Engineer: An arginine sits a helical turn from a methionine and a leucine on our target, an O-methyltransferase from Paenibacillaceae.

The target sequence is: MSVNQVPLARQVDVALEKLSGELRGLTAGTIVLQIRDDAVGRFGIRHLPVDCGTSGQGANGMSVPQVMLLRRLAVEALRHKSGWTHGEISYDFVVKQDKVYLSVQFESNYNMANLMFRFSPKRQDRKEASSE

The starting design, an 81-residue minibinder, is: SNEEEEKRGWQEIYQKWMREYLEEMRIEKEKAKKGINVERAKKNFNRAAKMFRNTVAIARRDGLYDEKSEELRQEYLKVIQ

Modelled complex:
Amino acid sequence: MSVNQVPLARQVDVALEKLSGELRGLTAGTIVLQIRDDAVGRFGIRHLPVDCGTSGQGANGMSVPQVMLLRRLAVEALRHKSGWTHGEISYDFVVKQDKVYLSVQFESNYNMANLMFRFSPKRQDRKEASSE
Amino acid sequence: SNEEEEKRGWQEIYQKWMREYLEEMRIEKEKAKKGINVERAKKNFNRAAKMFRNTVAIARRDGLYDEKSEELRQEYLKVIQ
Repeated sequence: MSVNQVPLARQVDVALEKLSGELRGLTAGTIVLQIRDDAVGRFGIRHLPVDCGTSGQGANGMSVPQVMLLRRLAVEALRHKSGWTHGEISYDFVVKQDKVYLSVQFESNYNMANLMFRFSPKRQDRKEASSE
Repeated sequence: SNEEEEKRGWQEIYQKWMREYLEEMRIEKEKAKKGINVERAKKNFNRAAKMFRNTVAIARRDGLYDEKSEELRQEYLKVIQ
């Protein structure tokens, strides 16, 4: 499916748009996108911890313009991503003095089973070529 | 090619952002007309307008500004009147 796949930047933009309503209720947190084969899989928001010993009230959330700025910053941050195809993109966001701050973290993941498969002698296509 | 598909993806993102900033401008303009948080609405309108112009500039610098982008800029000009 990767050959005709929607570009990752568009998938991330769509995912962030889906989260926009929830983001309107937040002023800080972490957006997490699981990446599989260069596509967004599971995604959502890791909310700040809630202290179970107190009753707290949340701060006012982000405005529409602040969510839009956050989305733009998050999509533009993809220009910093290297070529890995499986892993995680997380965005830490906070609003301070009416300003949106965003940082991105990339995590690349690799599957050891694929490396062990490469050492298997069963893949002997060169045997046919050399037997001429 | 992946490079051509990636460029088209960014082009569509820029067009989508232009449309979204226009919608923000329309919403904040209506808030100001209704007297709802007028000072904040004016600030938000101006920010959205700046972000629209910035998006146009980026699309032009990337060589991704097309006829649809120009149609959106014409809508922008009507809204700022």

Analyst: All structures and binding effects discussed here are computed, not measured. Swaps are always in the binder, and each mutant is compared with the working design, the best so far.

Engineer: R47A is in helix 2. The start has no reliable pose, so R47's contacts are unknown. Does the swap help, hurt, or do neither?

Analyst: It helps greatly in the prediction, and this becomes the working design. A47 rests against target P65. Probably a small side chain fits against the proline ring where a long, charged one cannot.

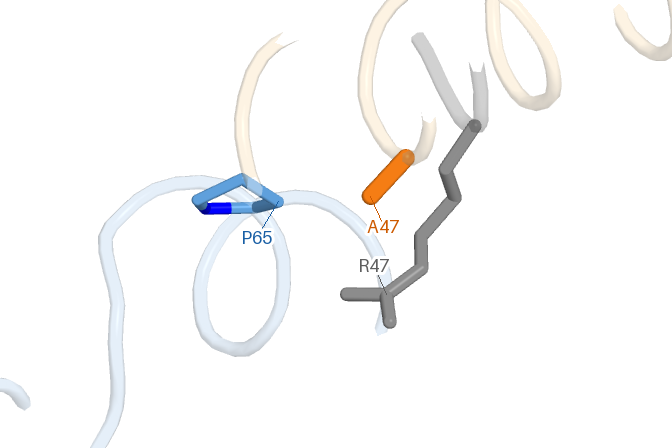
R47A beside target P65, with the old side chain gray, the new one orange and target residues blue. Dashes in these pictures mark polar contacts in a single prediction; some don't hold up in repeat predictions, and the text doesn't count them.

Engineer: M51, in helix 2, lies against target M68 and L69. Does M51L improve affinity?

Analyst: Yes, predicted affinity improves greatly, and the swap is kept. L51 retains both contacts and adds target P65. Branched leucine may fill this hydrophobic patch more snugly than flexible methionine.

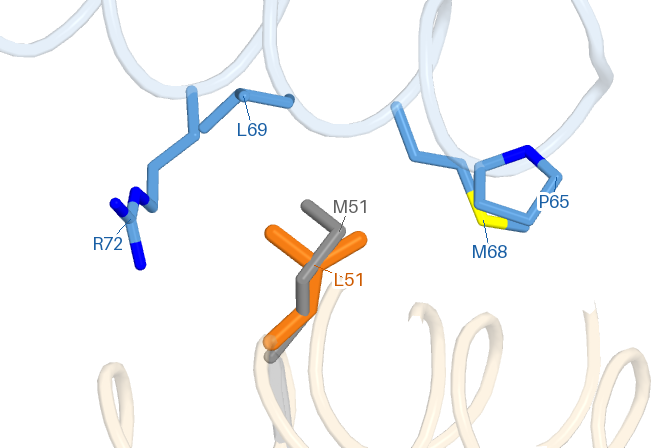
M51L with target P65, M68, L69 and R72.

Engineer: W17, in helix 1, hydrogen-bonds to target D13 and leans on R72 and V75. True or false: W17R strengthens binding.

Analyst: False; predicted binding gets far weaker, so W17 stays. R17 still meets target R72 and V75 and forms a salt bridge with E76, but the D13 bond goes. A likely cost is placing positive charge beside the target's R71 and R72.

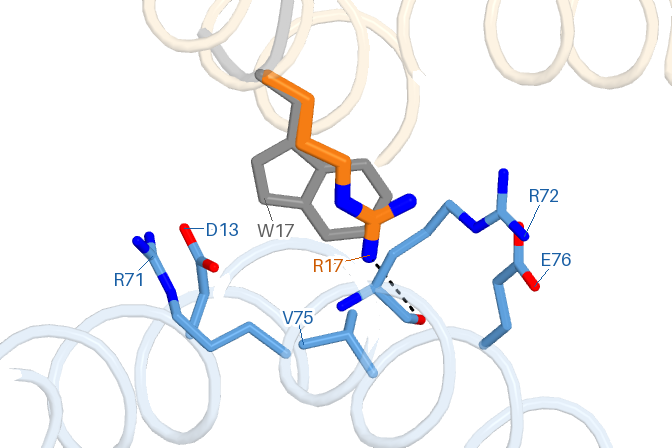
W17R with target D13, R71, R72, V75 and E76.

Engineer: Besides W17 on that patch, E24 in helix 1 touches target V64 and M68, and I58 in helix 2 touches R72. State whether W17D, E24Q and I58A together are favourable or unfavourable.

Analyst: Neither; they look neutral in the prediction and are not kept. D17 sits near the like-charged target D13, Q24 keeps the same partners, and A58 only grazes R72. Other contacts shift, with binder I13 reaching target V75, but they do not explain why losing tryptophan is tolerated here.

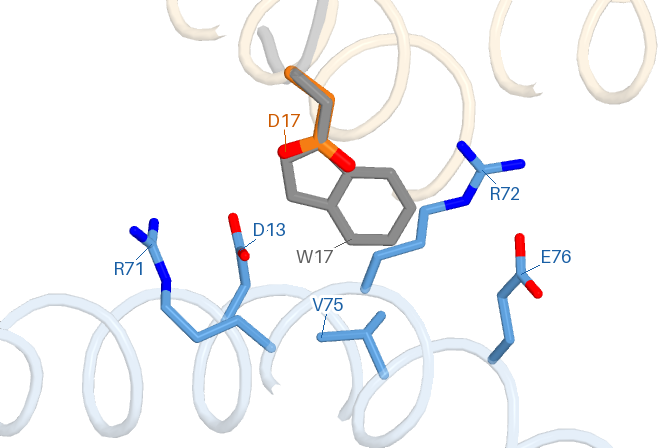
W17D with target D13, R72 and V75.

Engineer: K43, in helix 2, forms a salt bridge with target D98. Can I order K43R without losing binding?

Analyst: Yes, binding is predicted to hold steady, though the working design keeps K43. R43 finds no lasting partner, which suggests the bridge contributes little.

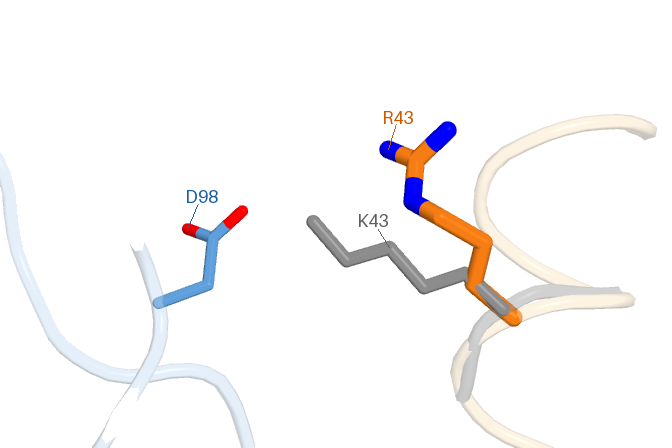
K43R with target D98.

Engineer: Back to E24, against target V64 and M68. Rate E24Q alone: helps, hurts, or neutral?

Analyst: Neutral, as computed, so E24 stays. Q24 touches the same pair, probably through the carbon stem that glutamate and glutamine share.

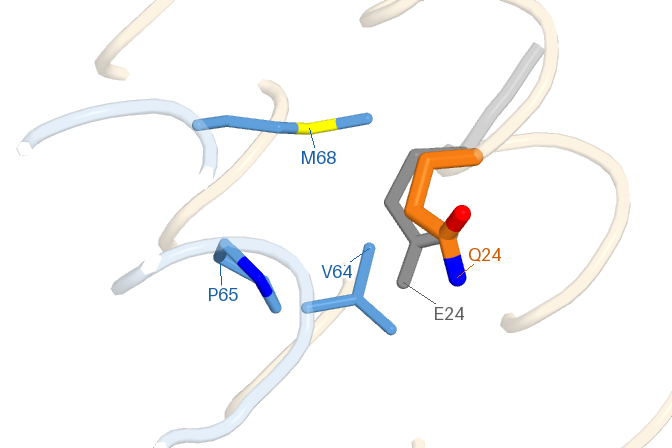
E24Q with target V64, P65 and M68.

Engineer: I58 rests on target R72. Tell me whether I58L improves affinity.

Analyst: No, predicted affinity is steady, and I58 remains. L58 lies against target E76 instead, so the exact packing here seems unimportant.

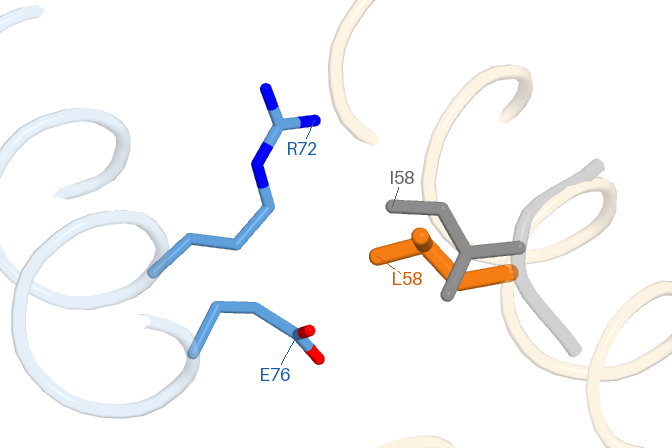
I58L with target R72 and E76.

Engineer: In helix 2, A48 grazes target P65, K50 has no stable contact, and N54 just reaches target R72. True or false: A48L, K50Q and N54E together strengthen binding.

Analyst: True, predicted binding improves, and all three enter the working design. L48 packs against target P65, E54 forms a salt bridge with R72, and Q50 stays unengaged. Helix 1 shifts its contacts too: E6 meets target N4 and W10 meets Q5 and V6, while contacts with target R79 go. Fuller cover of the proline and the new charge pair are both plausible causes, but no swap is isolated.

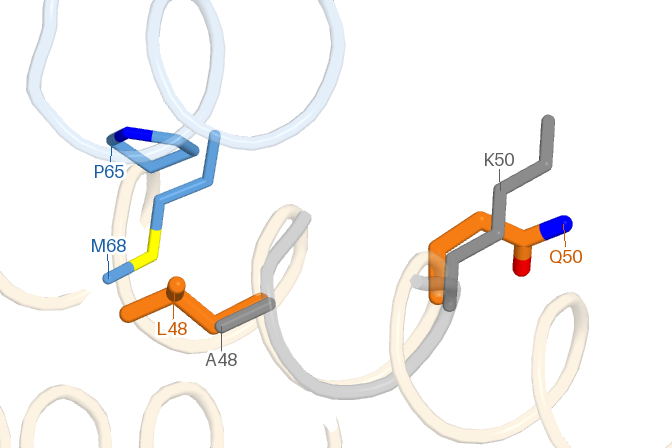
A48L and K50Q with target P65 and M68.

Engineer: G9, in helix 1, brushes target V6 and R10. In helix 2, A47 sits on target P65 and T55 hydrogen-bonds to R72. Are G9D, A47I and T55D together favourable or unfavourable?

Analyst: Unfavourable in the prediction, so they are dropped. D9 touches target P7, I47 stays on P65, and D55 pairs with R72. Helix 1 loses its contacts with target N4, Q5 and V6, while contacts with R79 return. Added bulk or the cost of burying charge may shift the binder, though the blame cannot be assigned.

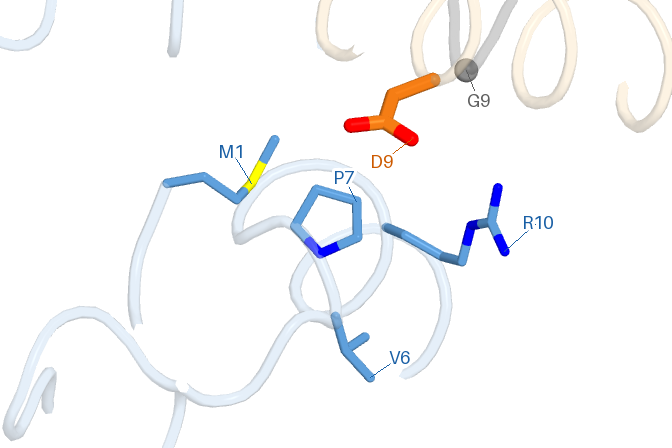
G9D with target V6, P7 and R10.

Engineer: E6, early in helix 1, touches target N4. Can I order E6D without worrying about binding?

Analyst: Yes, binding is expected to hold, but with no gain E6 stays. D6 keeps the contact and adds a hydrogen bond to target N4, perhaps worth little at an edge where water competes.

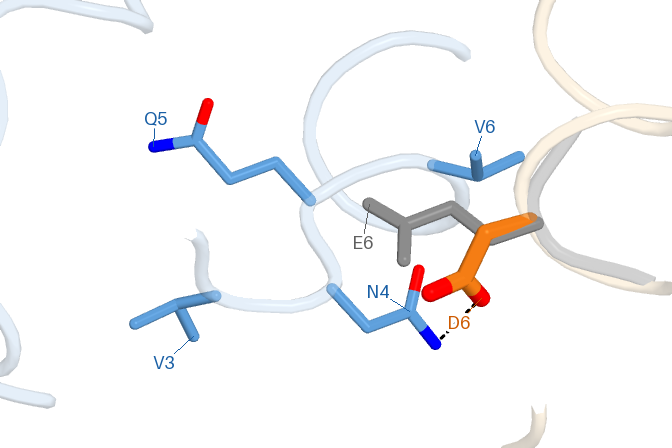
E6D with target V3, N4, Q5 and V6.

Engineer: Along helix 2, K43 pairs with target D98, N44 touches P65, and I58 touches R72. Rate K43H, N44Y and I58H together: helps, hurts, or neutral?

Analyst: Neutral by prediction, and none is kept. H43 hydrogen-bonds to target D98, Y44 covers S63 and P65, and H58 hydrogen-bonds to E76. The bond from binder L51's backbone to target R72 is lost, so gains and losses may cancel.

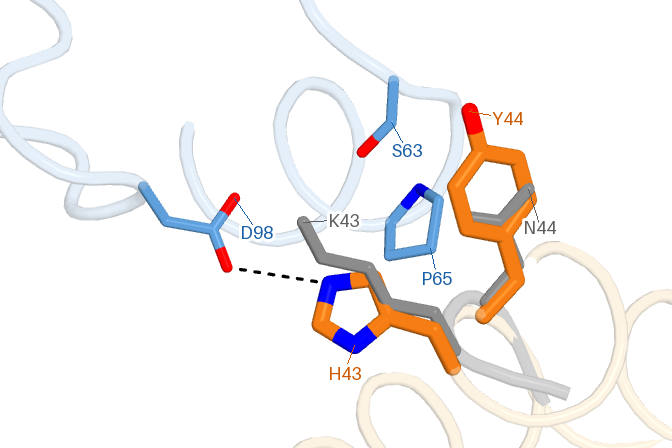
N44Y and K43H with target S63, P65 and D98.

Engineer: In helix 1, I13 lies on target A9 and R10, Y14 grazes E76, and W17 bonds to D13 while touching R72 and V75. Do I13L, Y14L and W17Y together improve affinity?

Analyst: No, modelled affinity is steady, and the working design stands. L13 only brushes the target and L14 has no stable contact. Y17 keeps the hydrogen bond to target D13 and the packing on R72, so another aromatic donor may cover much of tryptophan's role.

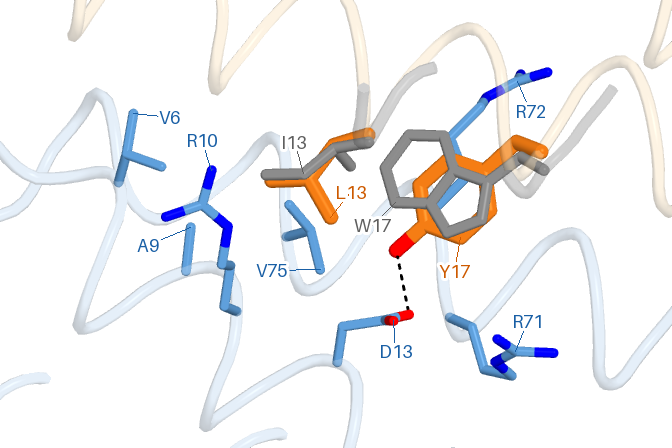
W17Y and I13L with target A9, R10, D13 and R72.

Engineer: A47 sits against target P65. True or false: A47S strengthens binding.

Analyst: False; predicted binding is essentially unchanged, and A47 stays. Serine makes the same contact, which suggests that small size matters more here than strict hydrophobicity.

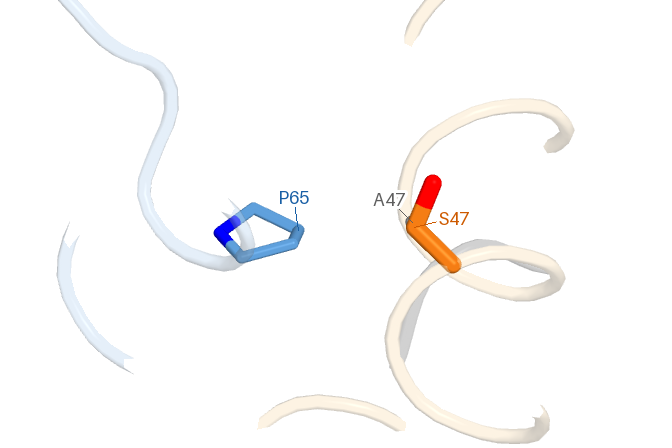
A47S with target P65.

Engineer: E20, in helix 1, forms a salt bridge with target R71 but lies near the like-charged E17. State whether E20Y is favourable or unfavourable.

Analyst: Unfavourable, as modelled, so E20 remains. Y20 lies against target M68, but the bridge goes, as do the hydrogen bonds from binder L51 and T55 to target R72. The acid's pairing apparently outweighs the nearby repulsion, and the bulky ring may also disturb helix 2's seating.

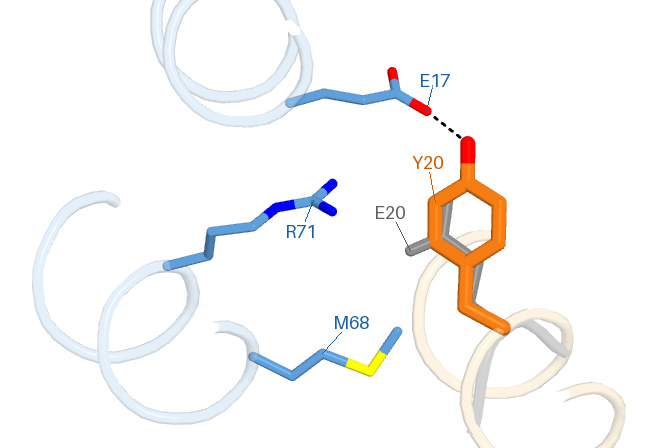
E20Y with target E17, M68 and R71.

Engineer: W17 spans target D13, R72 and V75, A47 meets P65, and I58 meets R72. Can I order W17Q, A47N and I58H together without losing binding?

Analyst: No, binding is predicted to drop, and the mutant is set aside. Q17 keeps only target R72, N47 still meets P65, and H58 just brushes R72 and E76. Helix 1 also loses its contacts with target N4, Q5 and V6. The missing ring or the larger residue at 47 could be responsible, but their effects are not separated.

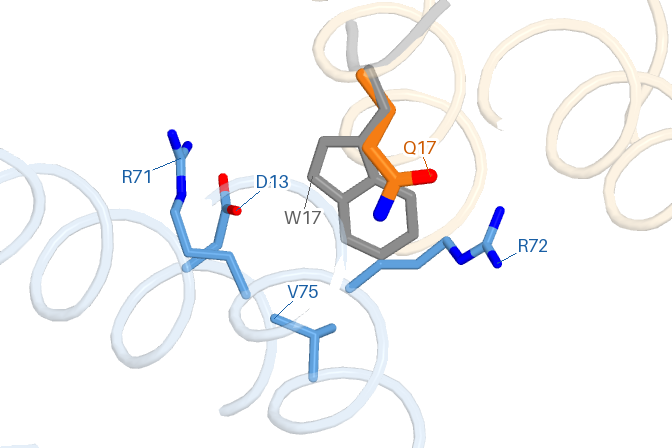
W17Q with target D13, R72 and V75.

Engineer: Back to K43 and its bridge to target D98. Does K43A help, hurt, or do neither?

Analyst: Neither, in the prediction, so K43 stays. A43 makes no lasting contact, again suggesting that the bridge is dispensable.

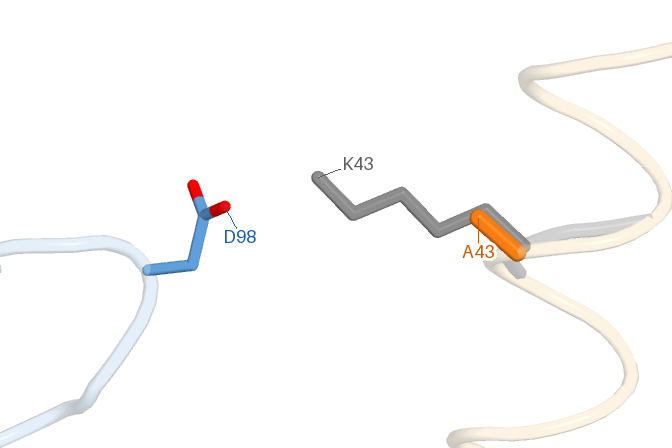
K43A with target D98.

Engineer: G9 skims target V6 and R10, I13 lies on A9 and R10, and W17 spans D13, R72 and V75. Tell me whether G9F, I13L and W17Y together improve affinity.

Analyst: No, computed affinity is steady, and none is adopted. F9 reaches target V6, A9, R10 and V75, L13 meets D13 and V75, and Y17 bonds to D13 and touches R72. Binder W10 moves from target Q5 and V6 to E76 and R79, so the new packing may merely replace the old.

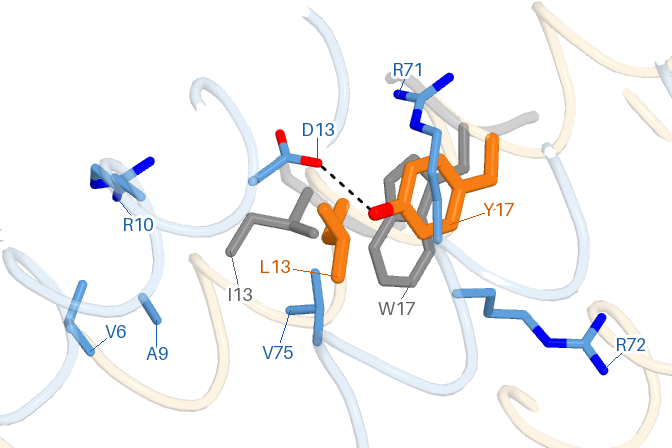
W17Y and I13L with target A9, D13, R72 and V75.

Engineer: E6 rests on target N4. True or false: E6S strengthens binding.

Analyst: False; modelled binding is about the same, and E6 remains. S6 only grazes target V6, so the N4 contact seems optional.

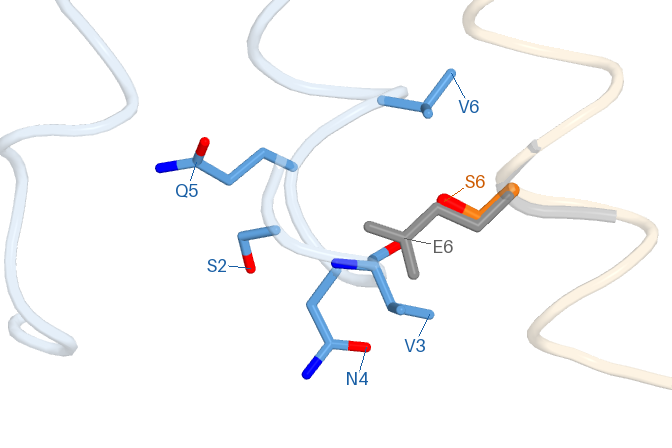
E6S with target N4, Q5 and V6.

Engineer: Y21, in helix 1, lies against target M68. Is Y21M favourable or unfavourable?

Analyst: Neither; it is predicted to be neutral, and Y21 stays. M21 still covers target M68, although some contacts slip, including binder L51's with target P65. A nonpolar chain seems to serve about as well as the ring.

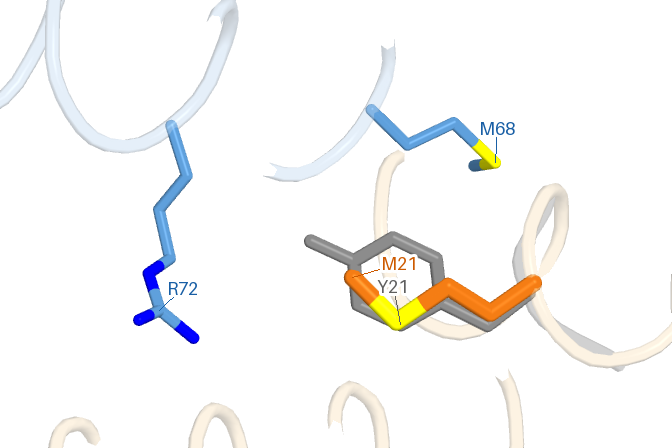
Y21M with target M68 and R72.

Engineer: Which design comes out best overall?

Analyst: The one carrying R47A, M51L, A48L, K50Q and N54E. It is predicted to bind far better than the start, with a confidently modelled interface.

Its sequence is: SNEEEEKRGWQEIYQKWMREYLEEMRIEKEKAKKGINVERAKKNFNALAQLFRETVAIARRDGLYDEKSEELRQEYLKVIQ

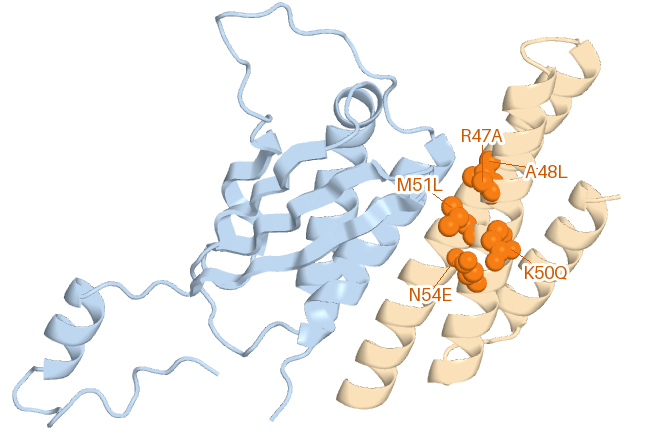
The final complex, with the target pale blue, the binder pale orange and side chains that differ from the start as orange spheres.

Engineer: What does this target want from a binder?

Analyst: The predictions favor close packing of helix 2 around target P65 and L69. The clearest evidence is for a small residue at binder position 47, alanine or serine, and leucine at 51. Leucine at 48 against the proline and glutamate at 54 opposite target R72 are favored as part of a group with K50Q.

On helix 1, they favor glutamate at 20, paired with target R71, and tryptophan at 17, spanning target D13, R72 and V75. Tyrosine at 17 holds up in combinations, as does aspartate in one, so the ring is not an absolute requirement. Binder positions 6, 21, 24, 43 and 58 tolerate the single swaps tried.

The predictions disfavor arginine at 17 or 47 and tyrosine at 20. Isoleucine and asparagine at 47 deserve caution, though each appears only alongside other swaps. An extra hydrogen bond or salt bridge does not by itself signal better predicted binding, so weigh it against the contacts it displaces.